Mutating an antibody Fv against bacterial ribosomal protein bS18

Target, the small ribosomal subunit protein bS18: MSSNILTQNDIQFVDYKDVDLLRQFMNPHGRIVSRKKTGLTAKQQRGVEAAIKRARFMGLLPYIQK

Starting Fv: VH: EVQLLESGGRLVQPGGSLTLSCAASGFTFSNFAMSWLRQAPGKGLEWVSGINGGDGSTYYAASVKGRFTISRDNSKNTLYLQMNSLTADDTAVYYCAKDRLVDSRYILLYYWGQGTLVTVSS VL: DIQMTQSPSTLSASVGDRVNITCRASQSIGDYLAWYQQKPGKAPKFLMYKTDILRTGVPSRFSGSGSGTEFTLTISSLQPDDFATYYCQHGTKNTATFGQGTKVEIK

Folding the sequences together gives this model.
Amino acid sequence: MSSNILTQNDIQFVDYKDVDLLRQFMNPHGRIVSRKKTGLTAKQQRGVEAAIKRARFMGLLPYIQK
Amino acid sequence: EVQLLESGGRLVQPGGSLTLSCAASGFTFSNFAMSWLRQAPGKGLEWVSGINGGDGSTYYAASVKGRFTISRDNSKNTLYLQMNSLTADDTAVYYCAKDRLVDSRYILLYYWGQGTLVTVSS
Amino acid sequence: DIQMTQSPSTLSASVGDRVNITCRASQSIGDYLAWYQQKPGKAPKFLMYKTDILRTGVPSRFSGSGSGTEFTLTISSLQPDDFATYYCQHGTKNTATFGQGTKVEIK
Repeated sequence: MSSNILTQNDIQFVDYKDVDLLRQFMNPHGRIVSRKKTGLTAKQQRGVEAAIKRARFMGLLPYIQK
Repeated sequence: EVQLLESGGRLVQPGGSLTLSCAASGFTFSNFAMSWLRQAPGKGLEWVSGINGGDGSTYYAASVKGRFTISRDNSKNTLYLQMNSLTADDTAVYYCAKDRLVDSRYILLYYWGQGTLVTVSS
Repeated sequence: DIQMTQSPSTLSASVGDRVNITCRASQSIGDYLAWYQQKPGKAPKFLMYKTDILRTGVPSRFSGSGSGTEFTLTISSLQPDDFATYYCQHGTKNTATFGQGTKVEIK
């Protein structure tokens, strides 16, 4: 099992309102970083991507930053 | 599993000095901000000092600034607190705590050690 | 510096009661408020962050609300394990401040 920020903090579910955590998985331009860089499992990556997408829709995170 | 173990607390005379240590395991120590906190007997929690994971920037509560120095040794997974010019007001259980985030603008004390007692008395 | 004031300082309650603990900030902190639980002789435990986001494993009877300067921790049906002291906390990268604590004890 990968050792990553989620497992090192025993985080089972990533809440879309938790924007400070979600930003850890985004580069400075606002794009979601790859699993290779973060060490997330496929399931974790899908959860993070879904949470970020929902946060963007709700206006909590930007879609793209310069 | 995250583990934090403080050590070094003891009885010290006023004006004295003491270094506390916190041994960390179960996470990538160098990535995370760390803090020292304290709690005087029968009193509430007080944040004392913090150190960032990335740039190593350090921060201090006004009550200890100039007297205490926080540092970390990432090769030994150990956090330190050097305490100088101690007074009775510094008597407390001192806790080591780990932030949840690598790059956070806000202090979150997600994991705590069990504490080490410092007593400053004649 | 931001001051955090909790009320009440002590609260007596029975198992099954709904409990509310209030935390007030001296200036607006948005929703960046955390709650901690501490039992005698133990280190504090992180409960929730950003006003209402529970740490994994915290029972759903715990909830948080508020924004700006006034926040509430609610325990919907108090259990024996919930008798403890609760602290609110706000912090930036360079400083953190706790409320003075609210002790919840058995009536």

The site spans helical residues I5, Q8, N9, V19, D20, L21 and Q24 and an intervening loop that carries D10, I11, Q12, D15, K17 and D18. At the start, CDR-H1 covers I5 and Q8, CDR-H3 reaches from N9 to Q24, and VL meets Q12, K17, D18 and D20.

Binder residues are always marked VH or VL, and unmarked residues belong to the target. Numbering is sequential along each chain and follows no antibody scheme. All structures and binding changes here are computed, not measured. Each variant is built on the best design so far, called the current lead.

(1) By the model's reckoning, the VH F27->P / VH Y111->F / VL T56->N variant is a stronger binder than the starting Fv. In CDR-L2, VL N56 hydrogen-bonds to the backbone of Q12 and F13, where threonine only rests against Q12. VH F111 stays against N9 but gives up a hydrogen bond to its backbone, and VH P27 still meets Q8. The amide's new bonds may explain the gain, though no mutation is isolated. All three carry forward.

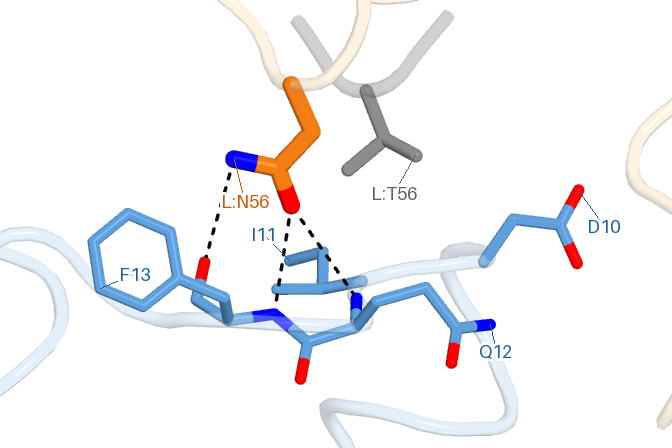
VL T56->N near Q12 and F13, with the old side chain gray, the new one orange and target residues blue. Only one of the repeated predictions is pictured each time, with dashes for its possible hydrogen bonds; a bond that most other predictions lack is treated as absent in the text.

(2) With VH R100->Y / VH Y110->F, the predicted hold on the target loosens sharply, and the model cannot place the Fv reliably. In the current lead, VH R100 of CDR-H3 lies against N9 and I11 and forms a salt bridge with D18, while VH Y110 only grazes the target. Losing that positive charge is a plausible cause.

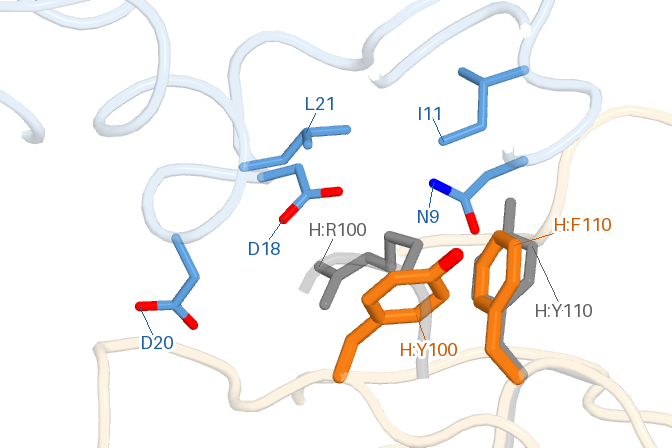
VH R100->Y / VH Y110->F, overlaid on the earlier pose near N9, I11 and D18.

(3) In the VH K98->R / VH R100->W / VL Y32->N variant, modelled binding is far weaker than in the current lead. The replaced residues supply a hydrogen bond to N9, the salt bridge to D18 and a hydrogen bond to D20, respectively. Tryptophan cannot replace arginine's charge, but no dependable structure emerges to show which loss matters.

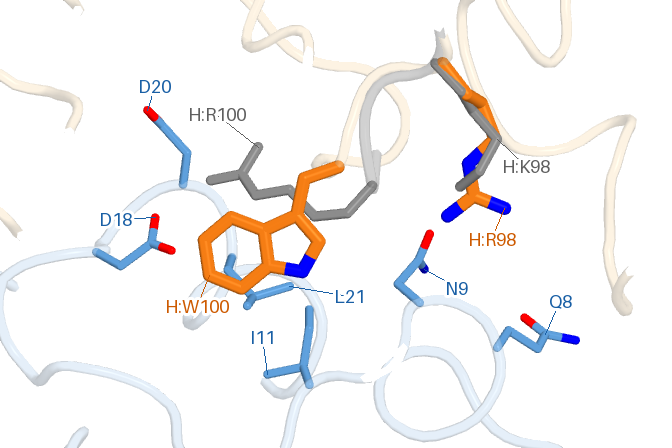
VH K98->R / VH R100->W, overlaid on the earlier pose near Q8, N9 and D18.

(4) VH F111->S / VL Y32->N has essentially no effect on predicted binding, so the current lead stays. The smaller side chains let go of N9 and D20, respectively, while the VH N-terminus rearranges against Q8 and D10. Either the two aromatic contacts are dispensable or the new ones compensate.

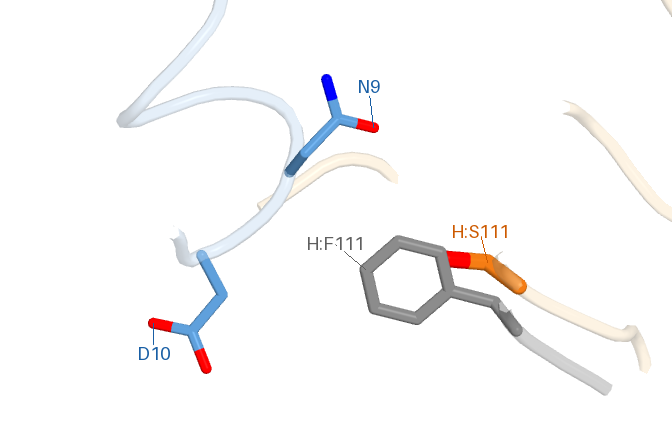
VH F111->S beside N9 and D10.

(5) The model rates the VH P27->F / VH Y110->F variant a stronger binder than the current lead. VH F110 settles against N9 and I11, which tyrosine only brushes, perhaps because a ring without a hydroxyl better suits the nonpolar I11. The restored VH F27 meets Q8, and new hydrogen bonds join VH K98 to the Q8 backbone and VL N56 to D10. Both mutations are kept.

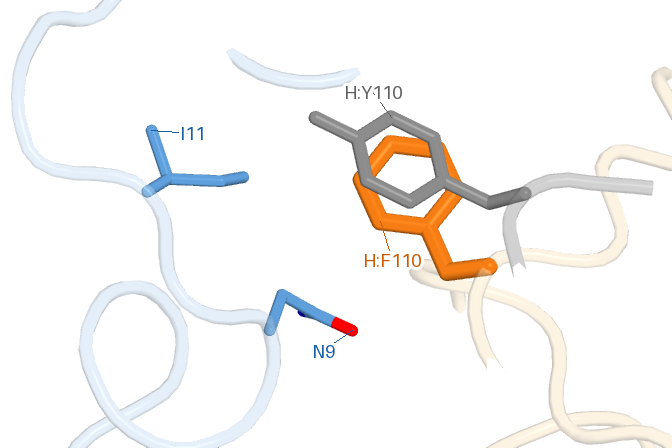
VH Y110->F beside N9 and I11.

(6) With VH F27->L / VH F111->L, the computed hold loosens. The phenylalanines lie against Q8 and N9, whereas neither leucine keeps a lasting contact. Hydrogen bonds from VH T28 and VH K98 to Q8 also go. Leucine preserves hydrophobicity but apparently fits this helix less well.

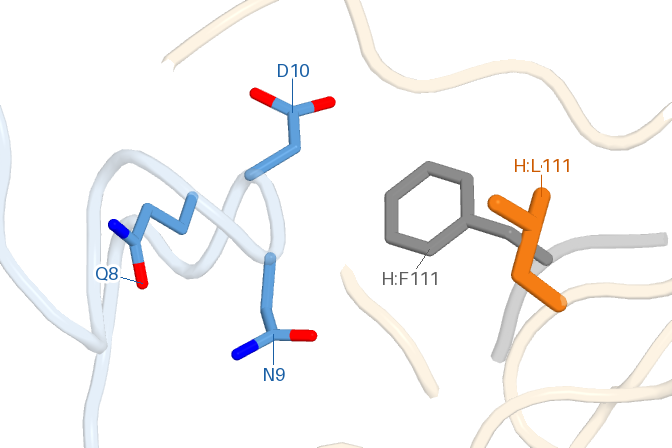
VH F111->L near Q8, N9 and D10.

(7) In the VH F111->L / VL Y32->I / VL Y49->F variant, predicted binding is much weaker than in the current lead. Framework residue VL F49 still touches D18 but lacks the hydroxyl that bonds to it. VL I32 loses D20, and VH L111 loses N9. Since variant 4 tolerates losing those last two contacts, suspicion falls on the missing bond to D18.

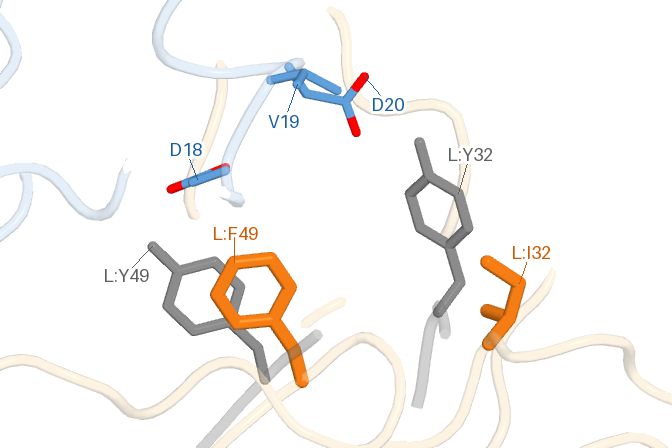
VL Y32->I / VL Y49->F near D18, V19 and D20.

(8) VH F32->I / VH Y106->R / VL Y49->F greatly weakens modelled binding. In CDR-H1, isoleucine fails to cover I5 and Q8 as the VH F32 ring does. VH R106 gives up tyrosine's contact with D20 and forms no salt bridge despite its complementary charge. The hydrogen bond from VL Y49 to D18 disappears again, so the damage may be spread across the site.

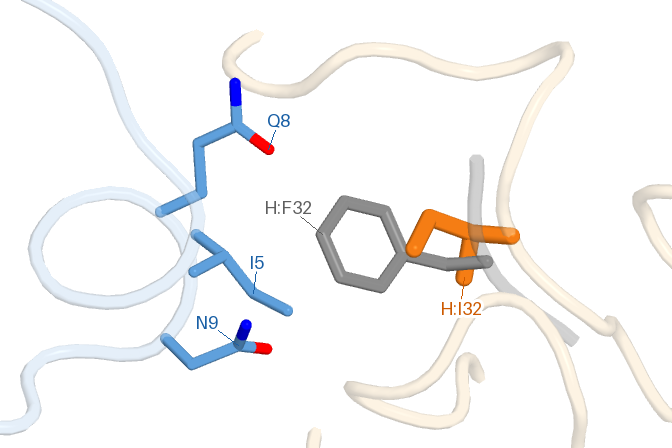
VH F32->I near I5, Q8 and N9.

(9) By the model's estimate, the VH G26->Q / VH F27->S / VH F32->N variant is a far weaker binder than the current lead. CDR-H1 loses both rings that cover Q8, and VH Q26 finds no partner. VH N32 gains a hydrogen bond to N9, but VH K98 loses its bonds to Q8 and N9. Although polar, this patch seems to favor nonpolar packing around its hydrogen bonds.

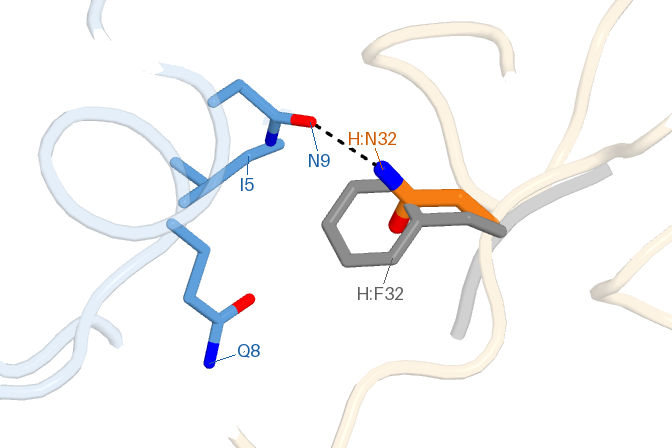
VH F32->N near I5, Q8 and N9.

(10) With VH R100->K / VL Y32->A / VL Y49->W, the predicted hold loosens markedly. Lysine retains the D18 salt bridge and the N9 contacts, and tryptophan still bonds to D18. The only evident loss is between VL Y32 and D20, which variant 4 tolerates. The contacts do not explain so large a drop.

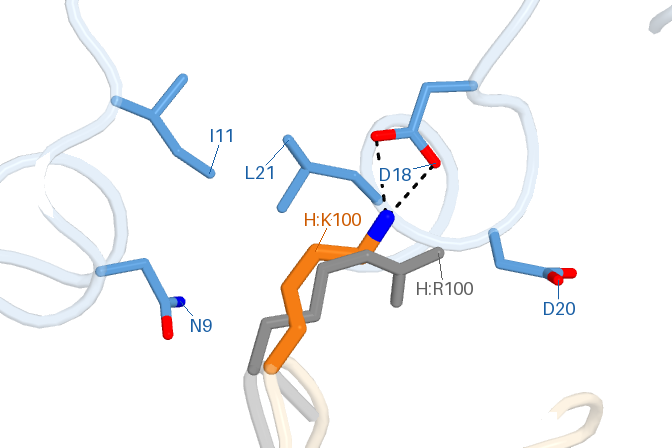
VH R100->K near N9, D18 and L21.

(11) In the VH R100->Y / VH F110->Y variant, computed binding is weaker than in the current lead. VH Y100 keeps the backbone bond to N9 and reaches I11, but offers D18 a neutral hydrogen bond in place of a salt bridge. VH Y110 loses I11, and VH F32 leaves I5 and Q8. A new salt bridge from VL K50 to D20 apparently cannot make up the difference.

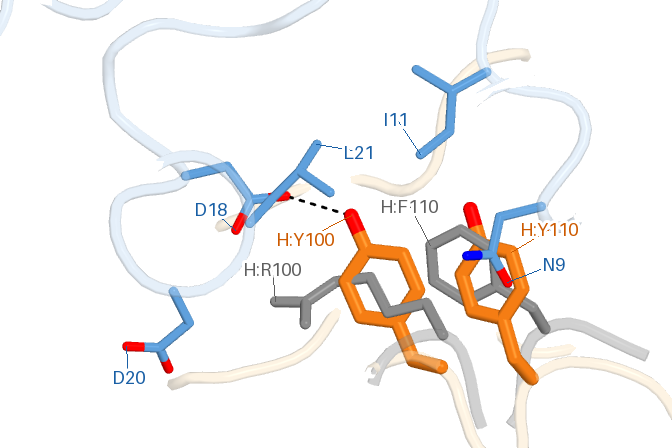
VH R100->Y / VH F110->Y near N9, I11 and D18.

(12) VH F32->I / VL K50->Y / VL N56->D severely weakens predicted binding. VL Y50 gains contact with K17 and D18, but VH I32 again loses I5 and Q8. VL D56 bonds to the backbone of Q12 and F13 and drops asparagine's bond to D10, an acid it would be expected to repel. Both the lost ring and the added charge may contribute.

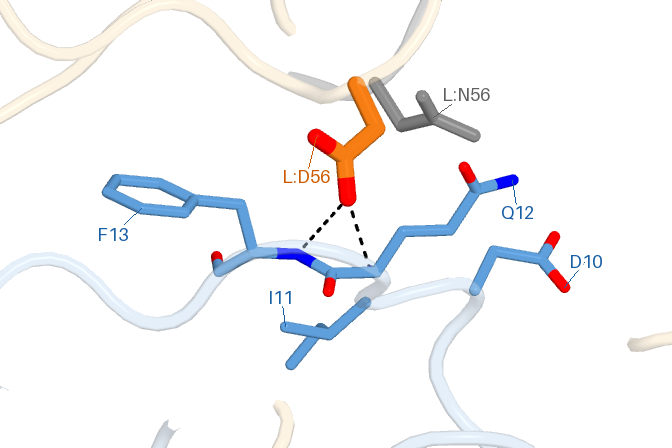
VL N56->D near D10, Q12 and F13.

(13) The model judges the VL D52->W / VL N56->H variant a much weaker binder than the current lead. Tryptophan leans on K17 where aspartate forms a salt bridge, and histidine keeps Q12 but loses the hydrogen bond to D10. Bulk seems a poor substitute for matched polar groups in CDR-L2.

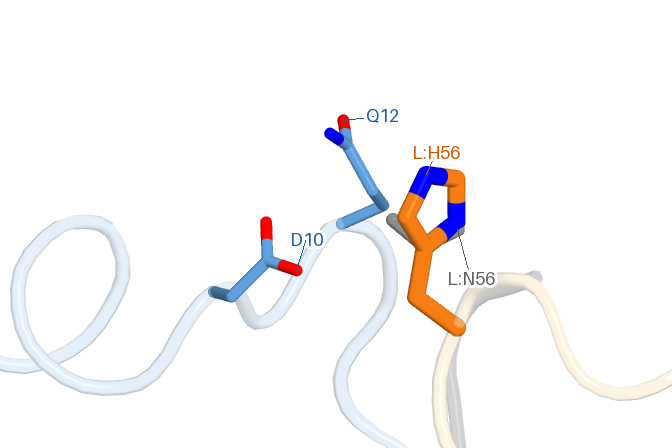
VL N56->H beside D10 and Q12.

(14) With VH N52->T / VL Y32->E, the modelled hold tightens. In CDR-L1, glutamate replaces a hydrogen bond to D20 with a nearby like charge, normally a penalty. However, VH R105 now forms a salt bridge with D20, and VL K50 lies against K17, so the benefit may be indirect. The CDR-H2 residue makes no persistent contact as VH N52 or VH T52, yet its mutation could still contribute. Both enter the current lead.

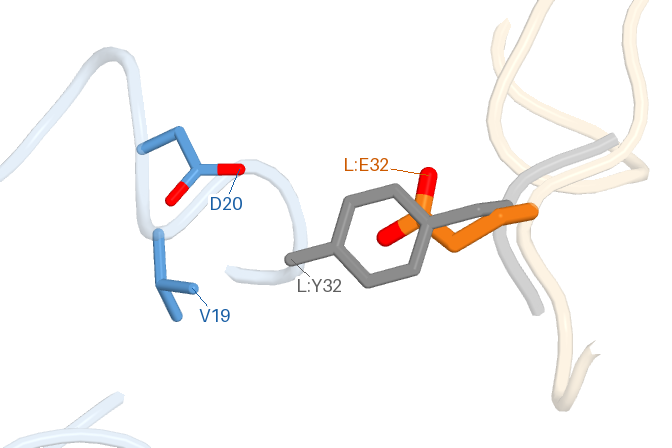
VL Y32->E beside V19 and D20.

(15) In the VH L101->I / VH R105->L / VL Y49->H variant, binding is predicted to be weaker than in the current lead. VH L101 spans D20, L21 and Q24, whereas isoleucine, branched nearer the backbone, meets only Q24. VH L105 forfeits the D20 salt bridge. VL H49 preserves the bond to D18, making the CDR-H3 changes the likelier cause.

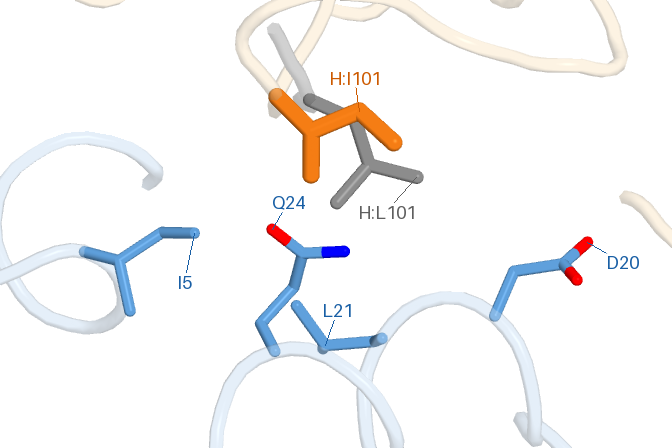
VH L101->I near D20, L21 and Q24.

(16) VL D52->Y / VL I53->P weakens computed binding by a wide margin. Tyrosine trades the K17 salt bridge for a hydrogen bond and packing, and proline loses isoleucine's contacts with D15 and K17. VL Y49 also parts from D18 while VL L54 and VL R55 gain contacts, suggesting that CDR-L2 shifts against the target.

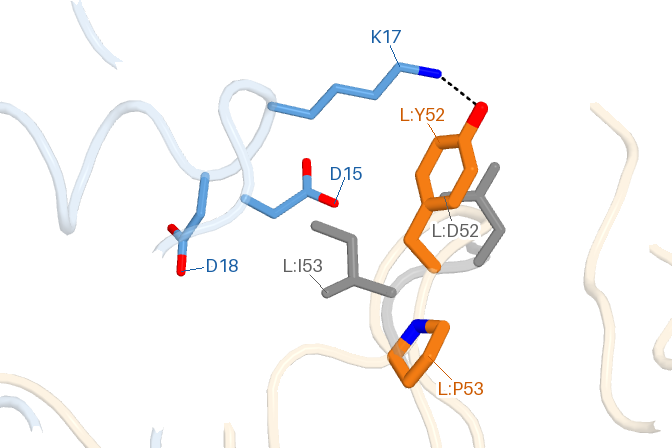
VL D52->Y / VL I53->P near D15, K17 and D18.

(17) By the model's reckoning, the VH D99->N / VL N56->K variant is a far weaker binder than the current lead. Lysine replaces a short amide that fits against D10 and Q12. VH D99 only skims N9, though it might support the shape of CDR-H3. The predicted complex is too uncertain to settle the cause.

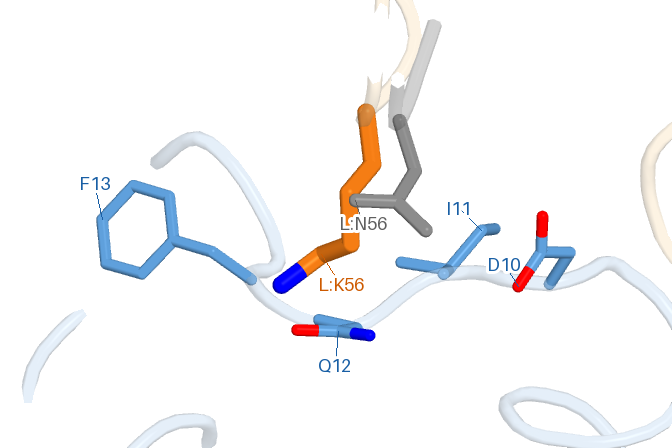
VL N56->K, overlaid on the earlier pose near D10, Q12 and F13.

The best design is variant 14, which carries VH N52->T / VH Y110->F / VH Y111->F / VL Y32->E / VL T56->N relative to the start. It is predicted to bind far better than the starting Fv, and its interface is modelled with confidence.

Final Fv: VH: EVQLLESGGRLVQPGGSLTLSCAASGFTFSNFAMSWLRQAPGKGLEWVSGITGGDGSTYYAASVKGRFTISRDNSKNTLYLQMNSLTADDTAVYYCAKDRLVDSRYILLFFWGQGTLVTVSS VL: DIQMTQSPSTLSASVGDRVNITCRASQSIGDELAWYQQKPGKAPKFLMYKTDILRNGVPSRFSGSGSGTEFTLTISSLQPDDFATYYCQHGTKNTATFGQGTKVEIK

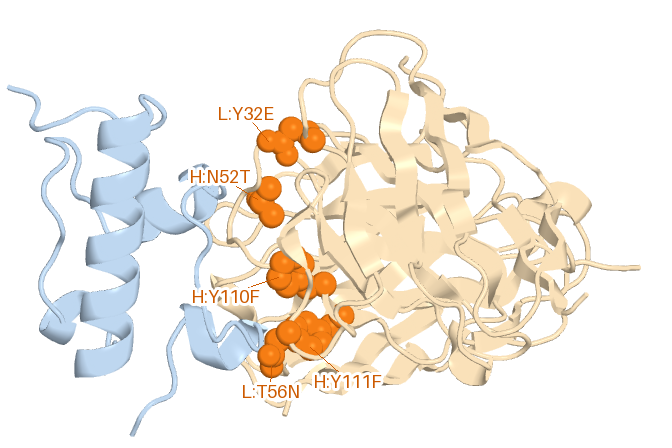
The final complex, with the target pale blue, the binder pale orange and side chains that differ from the start as orange spheres.

Because every variant combines mutations, preferences at single positions remain inferences. Around I5, Q8, N9 and I11, the predictions favor nonpolar rings at VH F27, VH F32 and VH F110, alongside hydrogen bonds from VH T28 and VH K98. VH F111 adds packing but appears less essential. Along the charged stretch, they favor complementary partners: VH R100 and a hydrogen-bonding ring such as VL Y49 for D18, VH R105 for D20, and VL D52 for K17. The neutral amide of VL N56 suits D10 and Q12, while VH L101 and VL I53 supply aliphatic packing. The bond from VL Y32 to D20 can be spared.

The predictions argue against shrinking VH F32, exchanging salt bridges for aromatic bulk, replacing VL I53 with proline, or putting a charged or larger residue in place of VL N56. They also favor leaving VH R100 alone, since every variant that replaces it fares worse, even the one with lysine.